# Side-chain substitutions in a minibinder against a DnaJ protein

The starting design is an 81-residue minibinder that lays its third helix, and the loop leading into it, across a largely helical face of its target. That target is a putative DnaJ chaperone from Entelegynae, and the sequence shown may be a single domain.

Target: MADHYKVLGVSSTASREELKSCYHNLVREHHPDKSSSQDGSNFCQIQEAWEVLSDDNRRRQYDAEIKAAELKTVHPVQEEVSLHEMLFDQDLKQYQKSCRCGGSYVFDESDVCEQYLLVDCDNCSLSIVVDCIHKSS

Starting design: SRAATRAAIRALAARYVAKADSDDERERIRALRERMLKDYDRYVARKNGDPDADLEDLNLDELSDLELIFLFSVFYMMGQQ

Folding the sequences together gives this model.
Amino acid sequence: MADHYKVLGVSSTASREELKSCYHNLVREHHPDKSSSQDGSNFCQIQEAWEVLSDDNRRRQYDAEIKAAELKTVHPVQEEVSLHEMLFDQDLKQYQKSCRCGGSYVFDESDVCEQYLLVDCDNCSLSIVVDCIHKSS
Amino acid sequence: SRAATRAAIRALAARYVAKADSDDERERIRALRERMLKDYDRYVARKNGDPDADLEDLNLDELSDLELIFLFSVFYMMGQQ
Repeated sequence: MADHYKVLGVSSTASREELKSCYHNLVREHHPDKSSSQDGSNFCQIQEAWEVLSDDNRRRQYDAEIKAAELKTVHPVQEEVSLHEMLFDQDLKQYQKSCRCGGSYVFDESDVCEQYLLVDCDNCSLSIVVDCIHKSS
Repeated sequence: SRAATRAAIRALAARYVAKADSDDERERIRALRERMLKDYDRYVARKNGDPDADLEDLNLDELSDLELIFLFSVFYMMGQQ
């Protein structure tokens, strides 16, 4: 599946103005007075990319999903867990979870972020992805 | 085929009217629908030898995001002929 940013030909950090300018150019290129080749699949990809990236909320969700998928693809991730599913050590100010290998996933309270945190096992090559966004479960 | 394409333009417009958040945006999409139906007729006429079709005078900067999506979809349908 094509990356929406690549489909529009823009940087993932592109401003809304830059996104709209690139989309205007694509609309002009598809004007019926111009010849086109293999526009069918490309057209659908362009429209999907624009619908997602032009809406700030949908763009933020898309970016978060891509980041989560990249973390899982690059690392041998055992599971994804919510922050509240971790054990919290009040004395050390650390979150902890046992690994199936017998090791542990450990990180400080100060490492908690606004989205996802990747934590490596201290004994094996497995990782977990901690969902720090979810507050109410 | 012409009738089918015009019906498809109307169906697309209805889809984007349903997505609009305000009565003003809905009316603009309906107006653009009517403009696109006329431009389609001119496009067909141009393909049949009428050089005066004016498909390039539309100012994209004045269009909302929904209007641009609708316009692009119409251009794609017209190019599929």

At the centre of the interface, binder F72 sits among target Y23, V27, H30, F43, I46 and Q47. To one side, binder F75 and Y76 reach the target loop that carries H31, P32 and G40. To the other, binder D65 pairs with target R16 and K20.

All structures here are predicted, and every change in binding is a computer model's assessment of them, with nothing measured. Each mutant is compared with the parent, the best design up to that point, and only a substitution that improves on the parent is carried forward.

## 1. F72→L

Binder F72, on helix 3, is surrounded by target Y23, V27, H30, F43, I46 and Q47. Changing it to leucine makes predicted binding weaker. The mutant cannot be placed reliably on the target, so there are no new contacts to explain the loss.

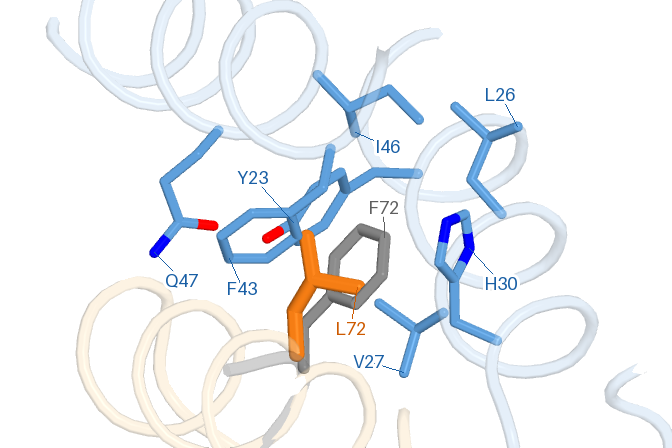
Binder F72→L, with the old side chain in gray, the new one in orange, and target residues including Y23, V27, H30 and F43 in blue. Each close-up shows one of several predicted models, with close polar atoms joined by dashes; the text goes by what most predictions agree on, which may be fewer bonds.

## 2. Y76→L

One helical turn along, leucine replaces binder Y76, which rests against target G40 and F43. The short version for Y76→L: likely worse binding, as modelled. The position of this mutant on the target is uncertain, which leaves the cause open.

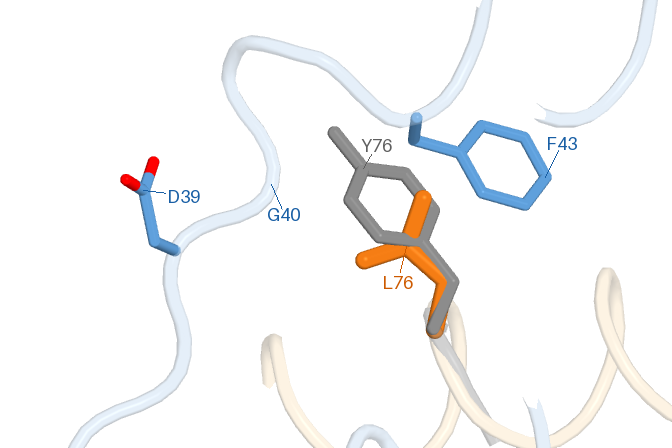
Binder Y76→L beside target D39, G40 and F43.

## 3. D65→E

In the loop before helix 3, binder D65 forms salt bridges with target R16 and K20 and touches W50. For the D65→E variant, the interface with the target is predicted to bind about as before. Glutamate keeps target R16 and W50, gives up K20 and reaches S54. The same charge on a longer side chain seems to trade one contact for another.

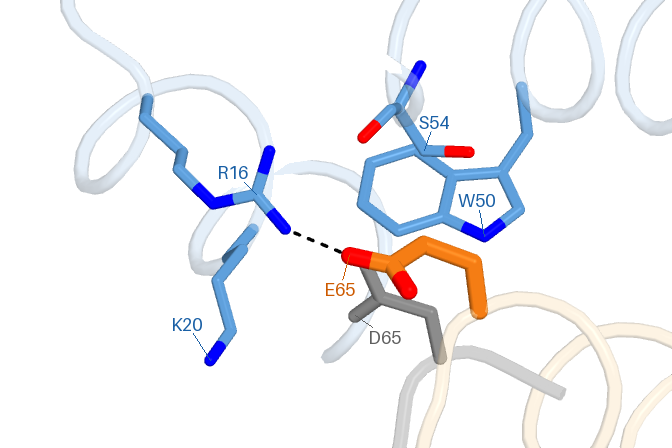
Binder D65→E with target R16, K20, W50 and S54.

## 4. F75→I

Binder F75 covers target V27, H30, H31 and P32, where a target helix runs into a loop. Substituting isoleucine makes predicted binding much weaker. No dependable model of the complex emerges, but a short, branched side chain is plausibly a poor replacement for a flat ring spread over this junction.

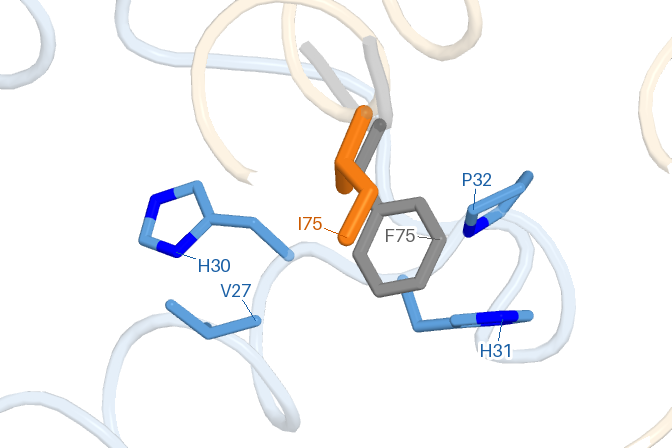
Binder F75→I against target V27, H30, H31 and P32.

## 5. F75→W

The same binder phenylalanine, lying over target V27, H30, H31 and P32, now becomes tryptophan. In short, the prediction for F75→W is better binding. The new ring meets target V27, H31 and P32 but no longer H30. Since it recruits no new partner, the benefit probably comes from the broader indole covering this patch more fully. This mutant becomes the parent.

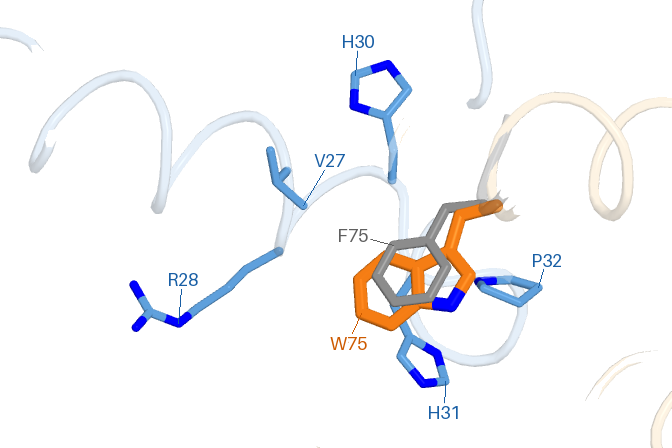
Binder F75→W with target V27, R28, H30, H31 and P32.

## 6. G79→S

Binder G79, near the end of helix 3, has no lasting contact with the target. For the G79→S variant, the interface is expected to bind much as the parent's does. Serine finds no consistent partner either, which suggests that a small side chain here lies outside the working interface.

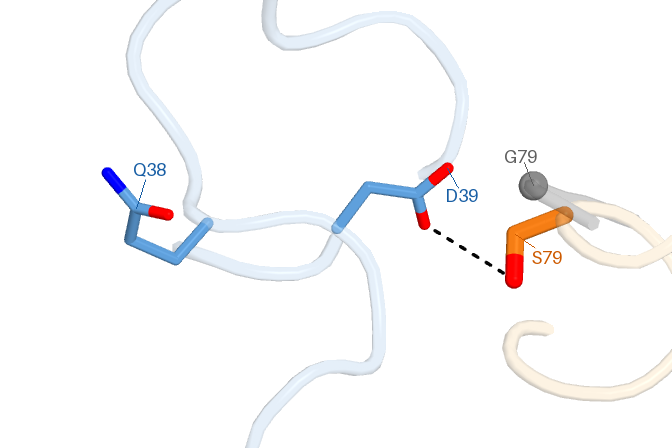
Binder G79→S with target Q38 and D39.

## 7. Y76→N

Asparagine takes the place of binder Y76, whose ring meets target G40 and F43. The substitution makes little difference to computed binding. Asparagine still touches target F43 but not G40, and the backbone hydrogen bond from binder L63 to target K20 disappears. The contacts do not explain why asparagine is tolerated when leucine is not, and the two are tested in different parents.

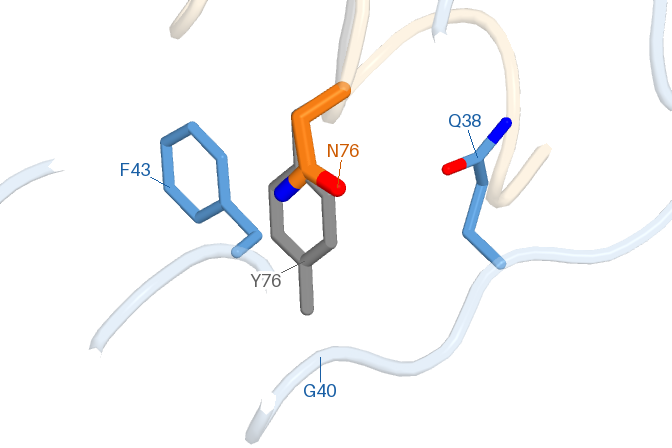
Binder Y76→N beside target Q38, G40 and F43.

## 8. L60→G

In the current parent, binder loop residue L60 leans on target V27 and R28. The short version for L60→G: binding is predicted to worsen. The glycine backbone forms a hydrogen bond to target H24, while binder D61 loses its own bond to that residue. Binder L68 and L71 gain contact with target K20 and V27, respectively. These adjustments apparently fail to repay the loss of leucine's nonpolar surface, and glycine may also loosen the loop.

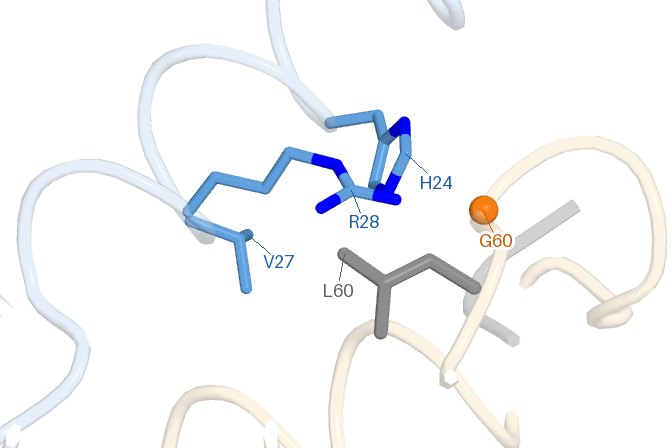
Binder L60→G with target H24, V27 and R28.

## 9. W75→L

Binder W75 spreads its indole over target V27, H31 and P32. For the W75→L variant, the interface is predicted to bind far worse. The bound arrangement is too uncertain to describe. Leucine, like isoleucine, is hydrophobic but has no ring, so the result suggests that hydrophobicity alone is insufficient here.

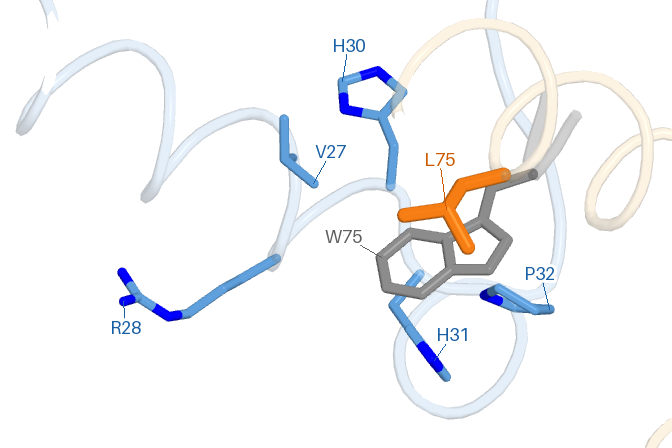
Binder W75→L with target V27, R28, H30, H31 and P32.

## 10. L71→A

Binder L71, on helix 3, only grazes target V27 in this parent. Trimming it to alanine makes modelled binding weaker. Alanine has no persistent contact with the target. In addition, binder D65 comes away from target W50, and binder I69 loses its backbone hydrogen bond to target Q47. The leucine may therefore act indirectly, helping to seat the start of helix 3 and the loop before it.

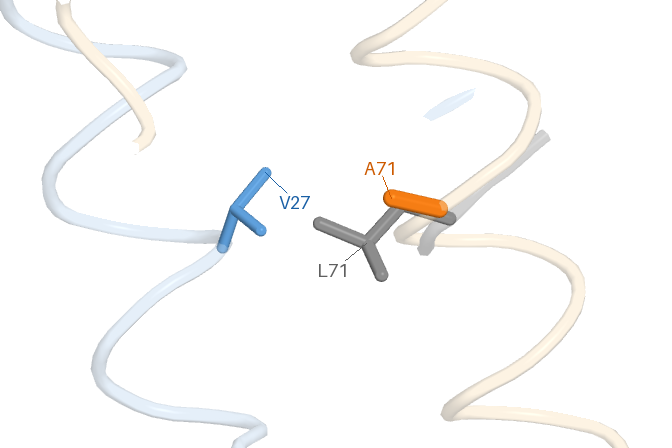
Binder L71→A and target V27.

## 11. F72→A

Alanine removes the ring that binder F72 places among target Y23, V27, H30, F43, I46 and Q47. The prediction for F72→A, in brief: likely no change in binding. Alanine touches only target V27, while binder W75 picks up target H30.

The phenyl ring seems to contribute less than its many neighbours imply. Tryptophan, absent from the F72→L mutant, may compensate, but the contacts do not settle why the two results differ.

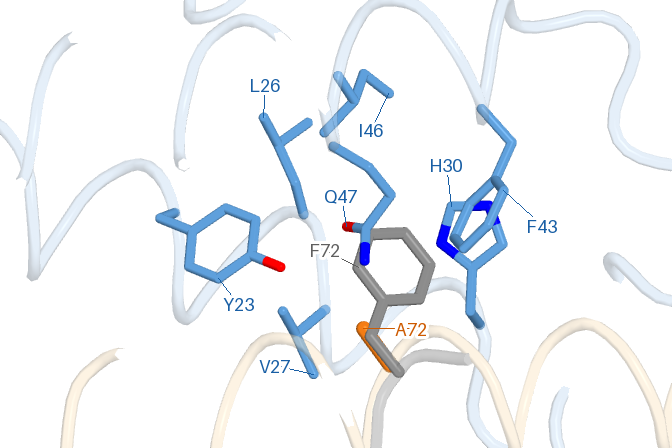
Binder F72→A among target Y23, V27, H30, F43, I46 and Q47.

## 12. L55→E

Binder loop residue L55 brushes lightly past target H31, P32 and D33. For the L55→E variant, the computed interface binds essentially no differently. Glutamate forms a hydrogen bond with target H31 but also brings its negative charge close to that of target D33. The attraction and repulsion may roughly cancel.

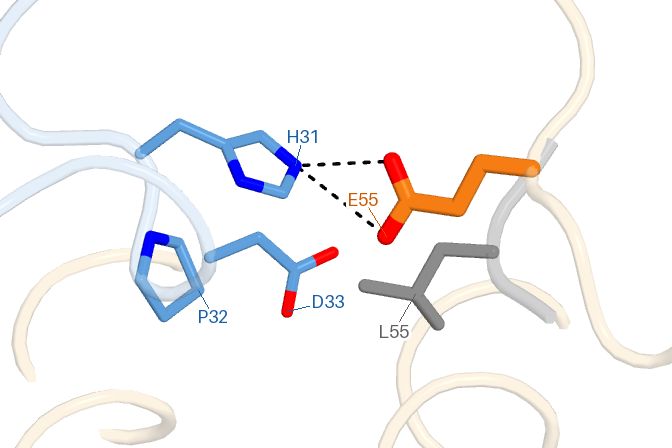
Binder L55→E with target H31, P32 and D33.

## 13. S73→Y

Binder S73, on helix 3, is hydrogen-bonded to target Q47. Enlarging it to tyrosine leaves predicted binding about the same. The hydrogen bond goes, and the new side chain lies against target F43. A polar contact appears to be exchanged for packing of similar worth.

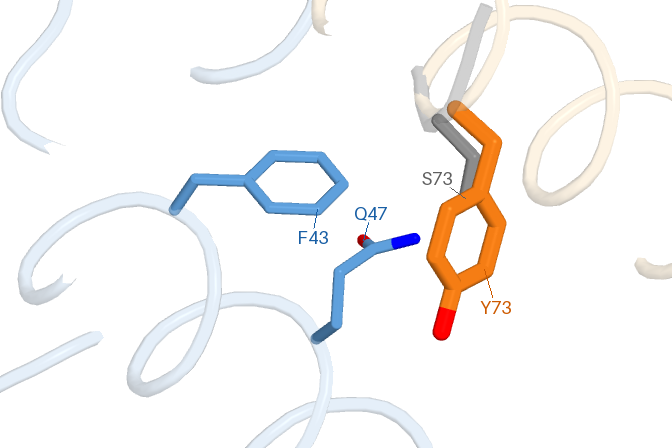
Binder S73→Y with target F43 and Q47.

## 14. F72→H

Histidine puts a smaller, polar ring where binder F72 contacts target Y23, V27, H30, F43, I46 and Q47. The short version for F72→H: better binding is expected. Histidine retains that packing, except against Q47, and adds hydrogen bonds to target Y23 and H30. Binder Y76 also gains contact with target H30. Further away, binder L63 and D65 lose their bonds to target K20, and D65 leaves target W50.

The pocket mixes polar and nonpolar groups, and histidine may fit it better than phenylalanine does. With so much shifting at once, however, the gain cannot be assigned to the hydrogen bonds. This mutant, carrying H72 and W75, becomes the parent.

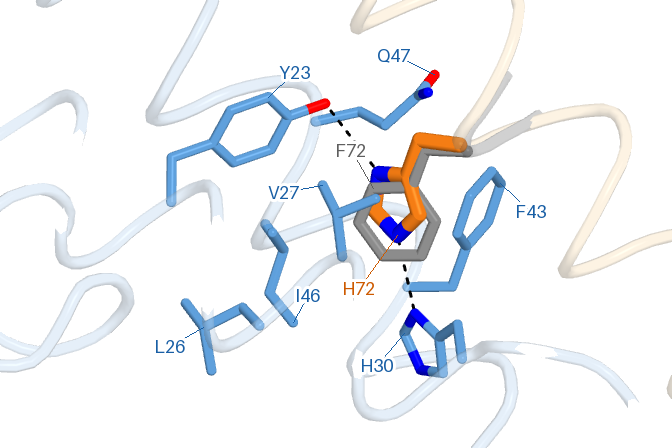
Binder F72→H among target Y23, V27, H30, F43, I46 and Q47.

## 15. Y76→H

Binder Y76 now lies against target H30 as well as G40 and F43. For the Y76→H variant, the interface is predicted to bind worse. Histidine keeps only target F43, and binder W75 takes up contact with target H30. Reduced packing may contribute, but it is an incomplete explanation, because asparagine also touches only F43 and is tolerated in an earlier parent.

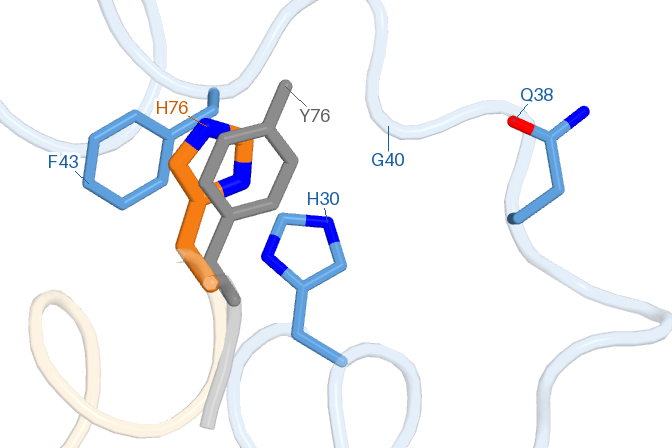
Binder Y76→H with target H30, Q38, G40 and F43.

## 16. I69→P

Near the start of helix 3, binder I69 rests on target W50 and makes a backbone hydrogen bond to target Q47. Replacing it with proline makes predicted binding stronger. Proline preserves both interactions. Binder D65 regains its packing against target W50 and adds a backbone hydrogen bond to it, while binder Y16, on helix 1, forms a hydrogen bond to target Q47.

Proline disrupts the middle of a helix but is often comfortable in the first turn. Its rigidity may steady the adjoining loop against the target. P69 joins H72 and W75 in the parent.

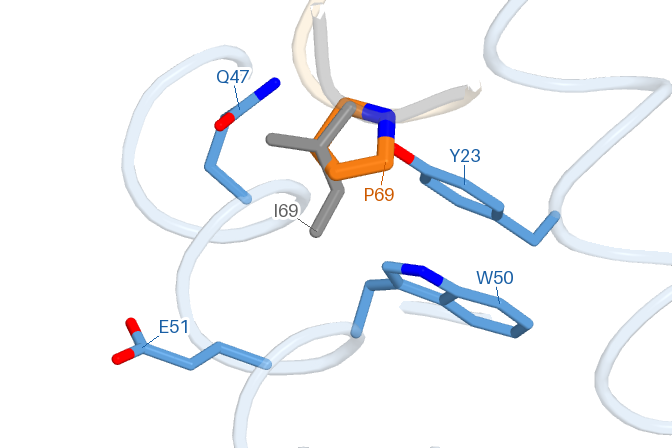
Binder I69→P with target Y23, Q47, W50 and E51.

## 17. W75→S

Small, polar serine replaces binder W75, which covers target V27, H31 and P32. In short, the model expects far worse binding for W75→S. Serine makes only glancing contact with target H30, H31 and P32. Binder L68, L71 and H72 gain some packing, but binder Y16 loses its bond to target Q47 and binder Y76 parts from target H30. Serine is probably too small to cover the surface that the indole vacates.

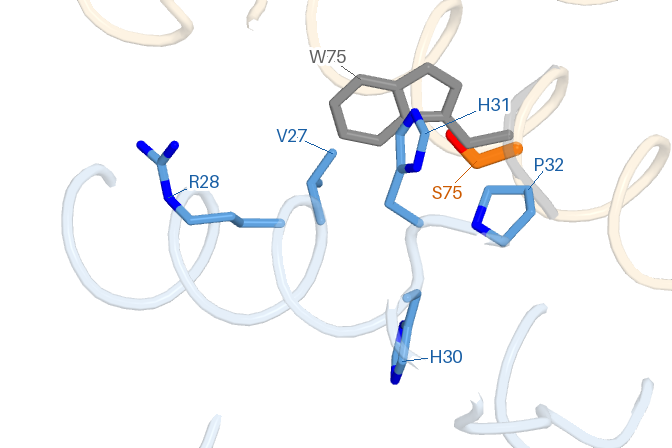
Binder W75→S with target V27, R28, H30, H31 and P32.

## 18. W75→L alongside P69 and H72

Leucine again replaces binder W75 over target V27, H31 and P32, this time in the parent containing P69 and H72. For this variant, the modelled interface binds far worse. Leucine reaches target H31 and P32 but not V27. Binder L71 gains contact with target V27, and binder H72 recovers its hydrogen bond to target Y23. Neither change seems able to stand in for a broad ring spanning the target's helix and loop.

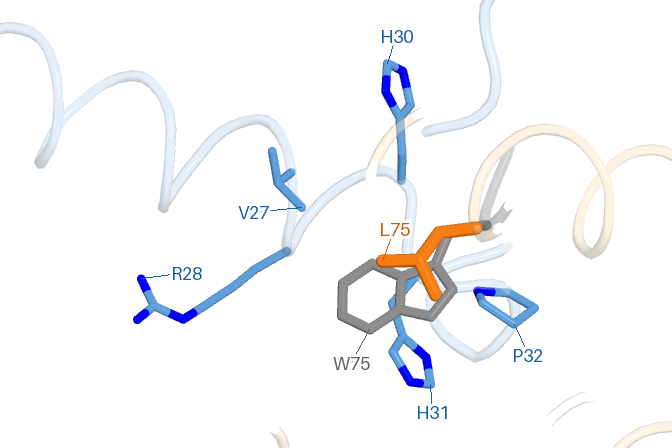
Binder W75→L shown with target V27, R28, H30, H31 and P32.

## 19. H72→M

In this parent, binder H72 nestles against target V27, H30, F43 and I46, with hydrogen bonds to H30 and Q47. Changing it to methionine makes no appreciable difference to predicted binding. Methionine contacts all of these residues and target Y23, without the hydrogen bonds. Binder W75 gains target H30, and binder Y16 loses its bond to target Q47. A flexible side chain that conforms to the pocket appears to serve about as well as a polar ring. The parent keeps H72.

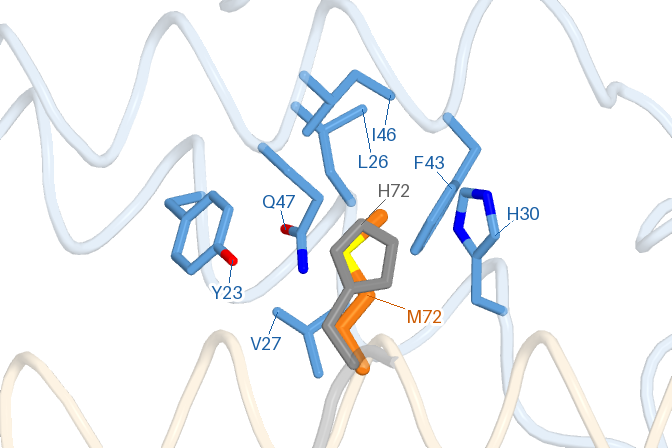
Binder H72→M among target Y23, V27, H30, F43, I46 and Q47.

## The resulting design

The best design in the series carries I69→P, F72→H and F75→W. It is predicted to bind far better than the starting design, and its interface is modelled with confidence.

Final design: SRAATRAAIRALAARYVAKADSDDERERIRALRERMLKDYDRYVARKNGDPDADLEDLNLDELSDLELPFLHSVWYMMGQQ

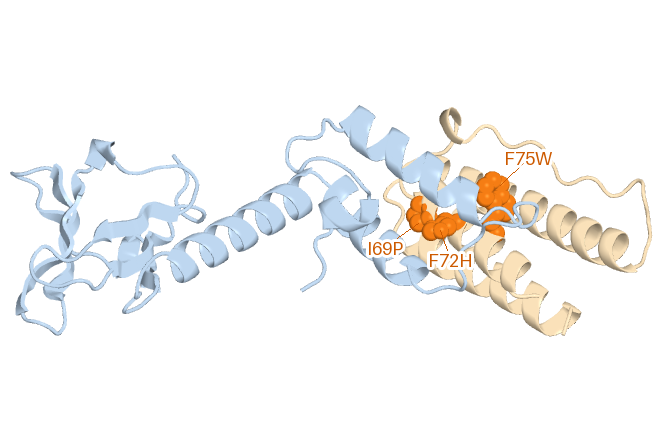
The whole final complex, with the target in pale blue, the binder in pale orange, and the side chains that differ from the start as orange spheres.

## What this target wants from a binder

Above all, the predictions favor a large aromatic side chain at binder position 75, lying across target V27, H31 and P32. Tryptophan does better than phenylalanine, while isoleucine, leucine and serine all bring large predicted losses.

At binder position 72, in the pocket lined by target V27, H30, F43 and I46, they favor histidine, with methionine about equal. Size alone is a poor guide here, since alanine matches phenylalanine in one parent and leucine falls short of it in another. At binder position 69, beside target W50, proline is preferred to isoleucine. Tyrosine is the best-supported choice at binder position 76, against target H30, G40 and F43. Asparagine is tolerated there in one parent, but leucine and histidine are disfavored.

Around this core, the predictions favor keeping binder L60 and L71, as cutting back either leucine weakens modelled binding. Either acidic residue at binder position 65 can pair with target R16, and the substitutions tried at binder positions 55, 73 and 79 make little difference. The main things to avoid are stripping away the supporting leucines and giving up the aromatic ring at position 75.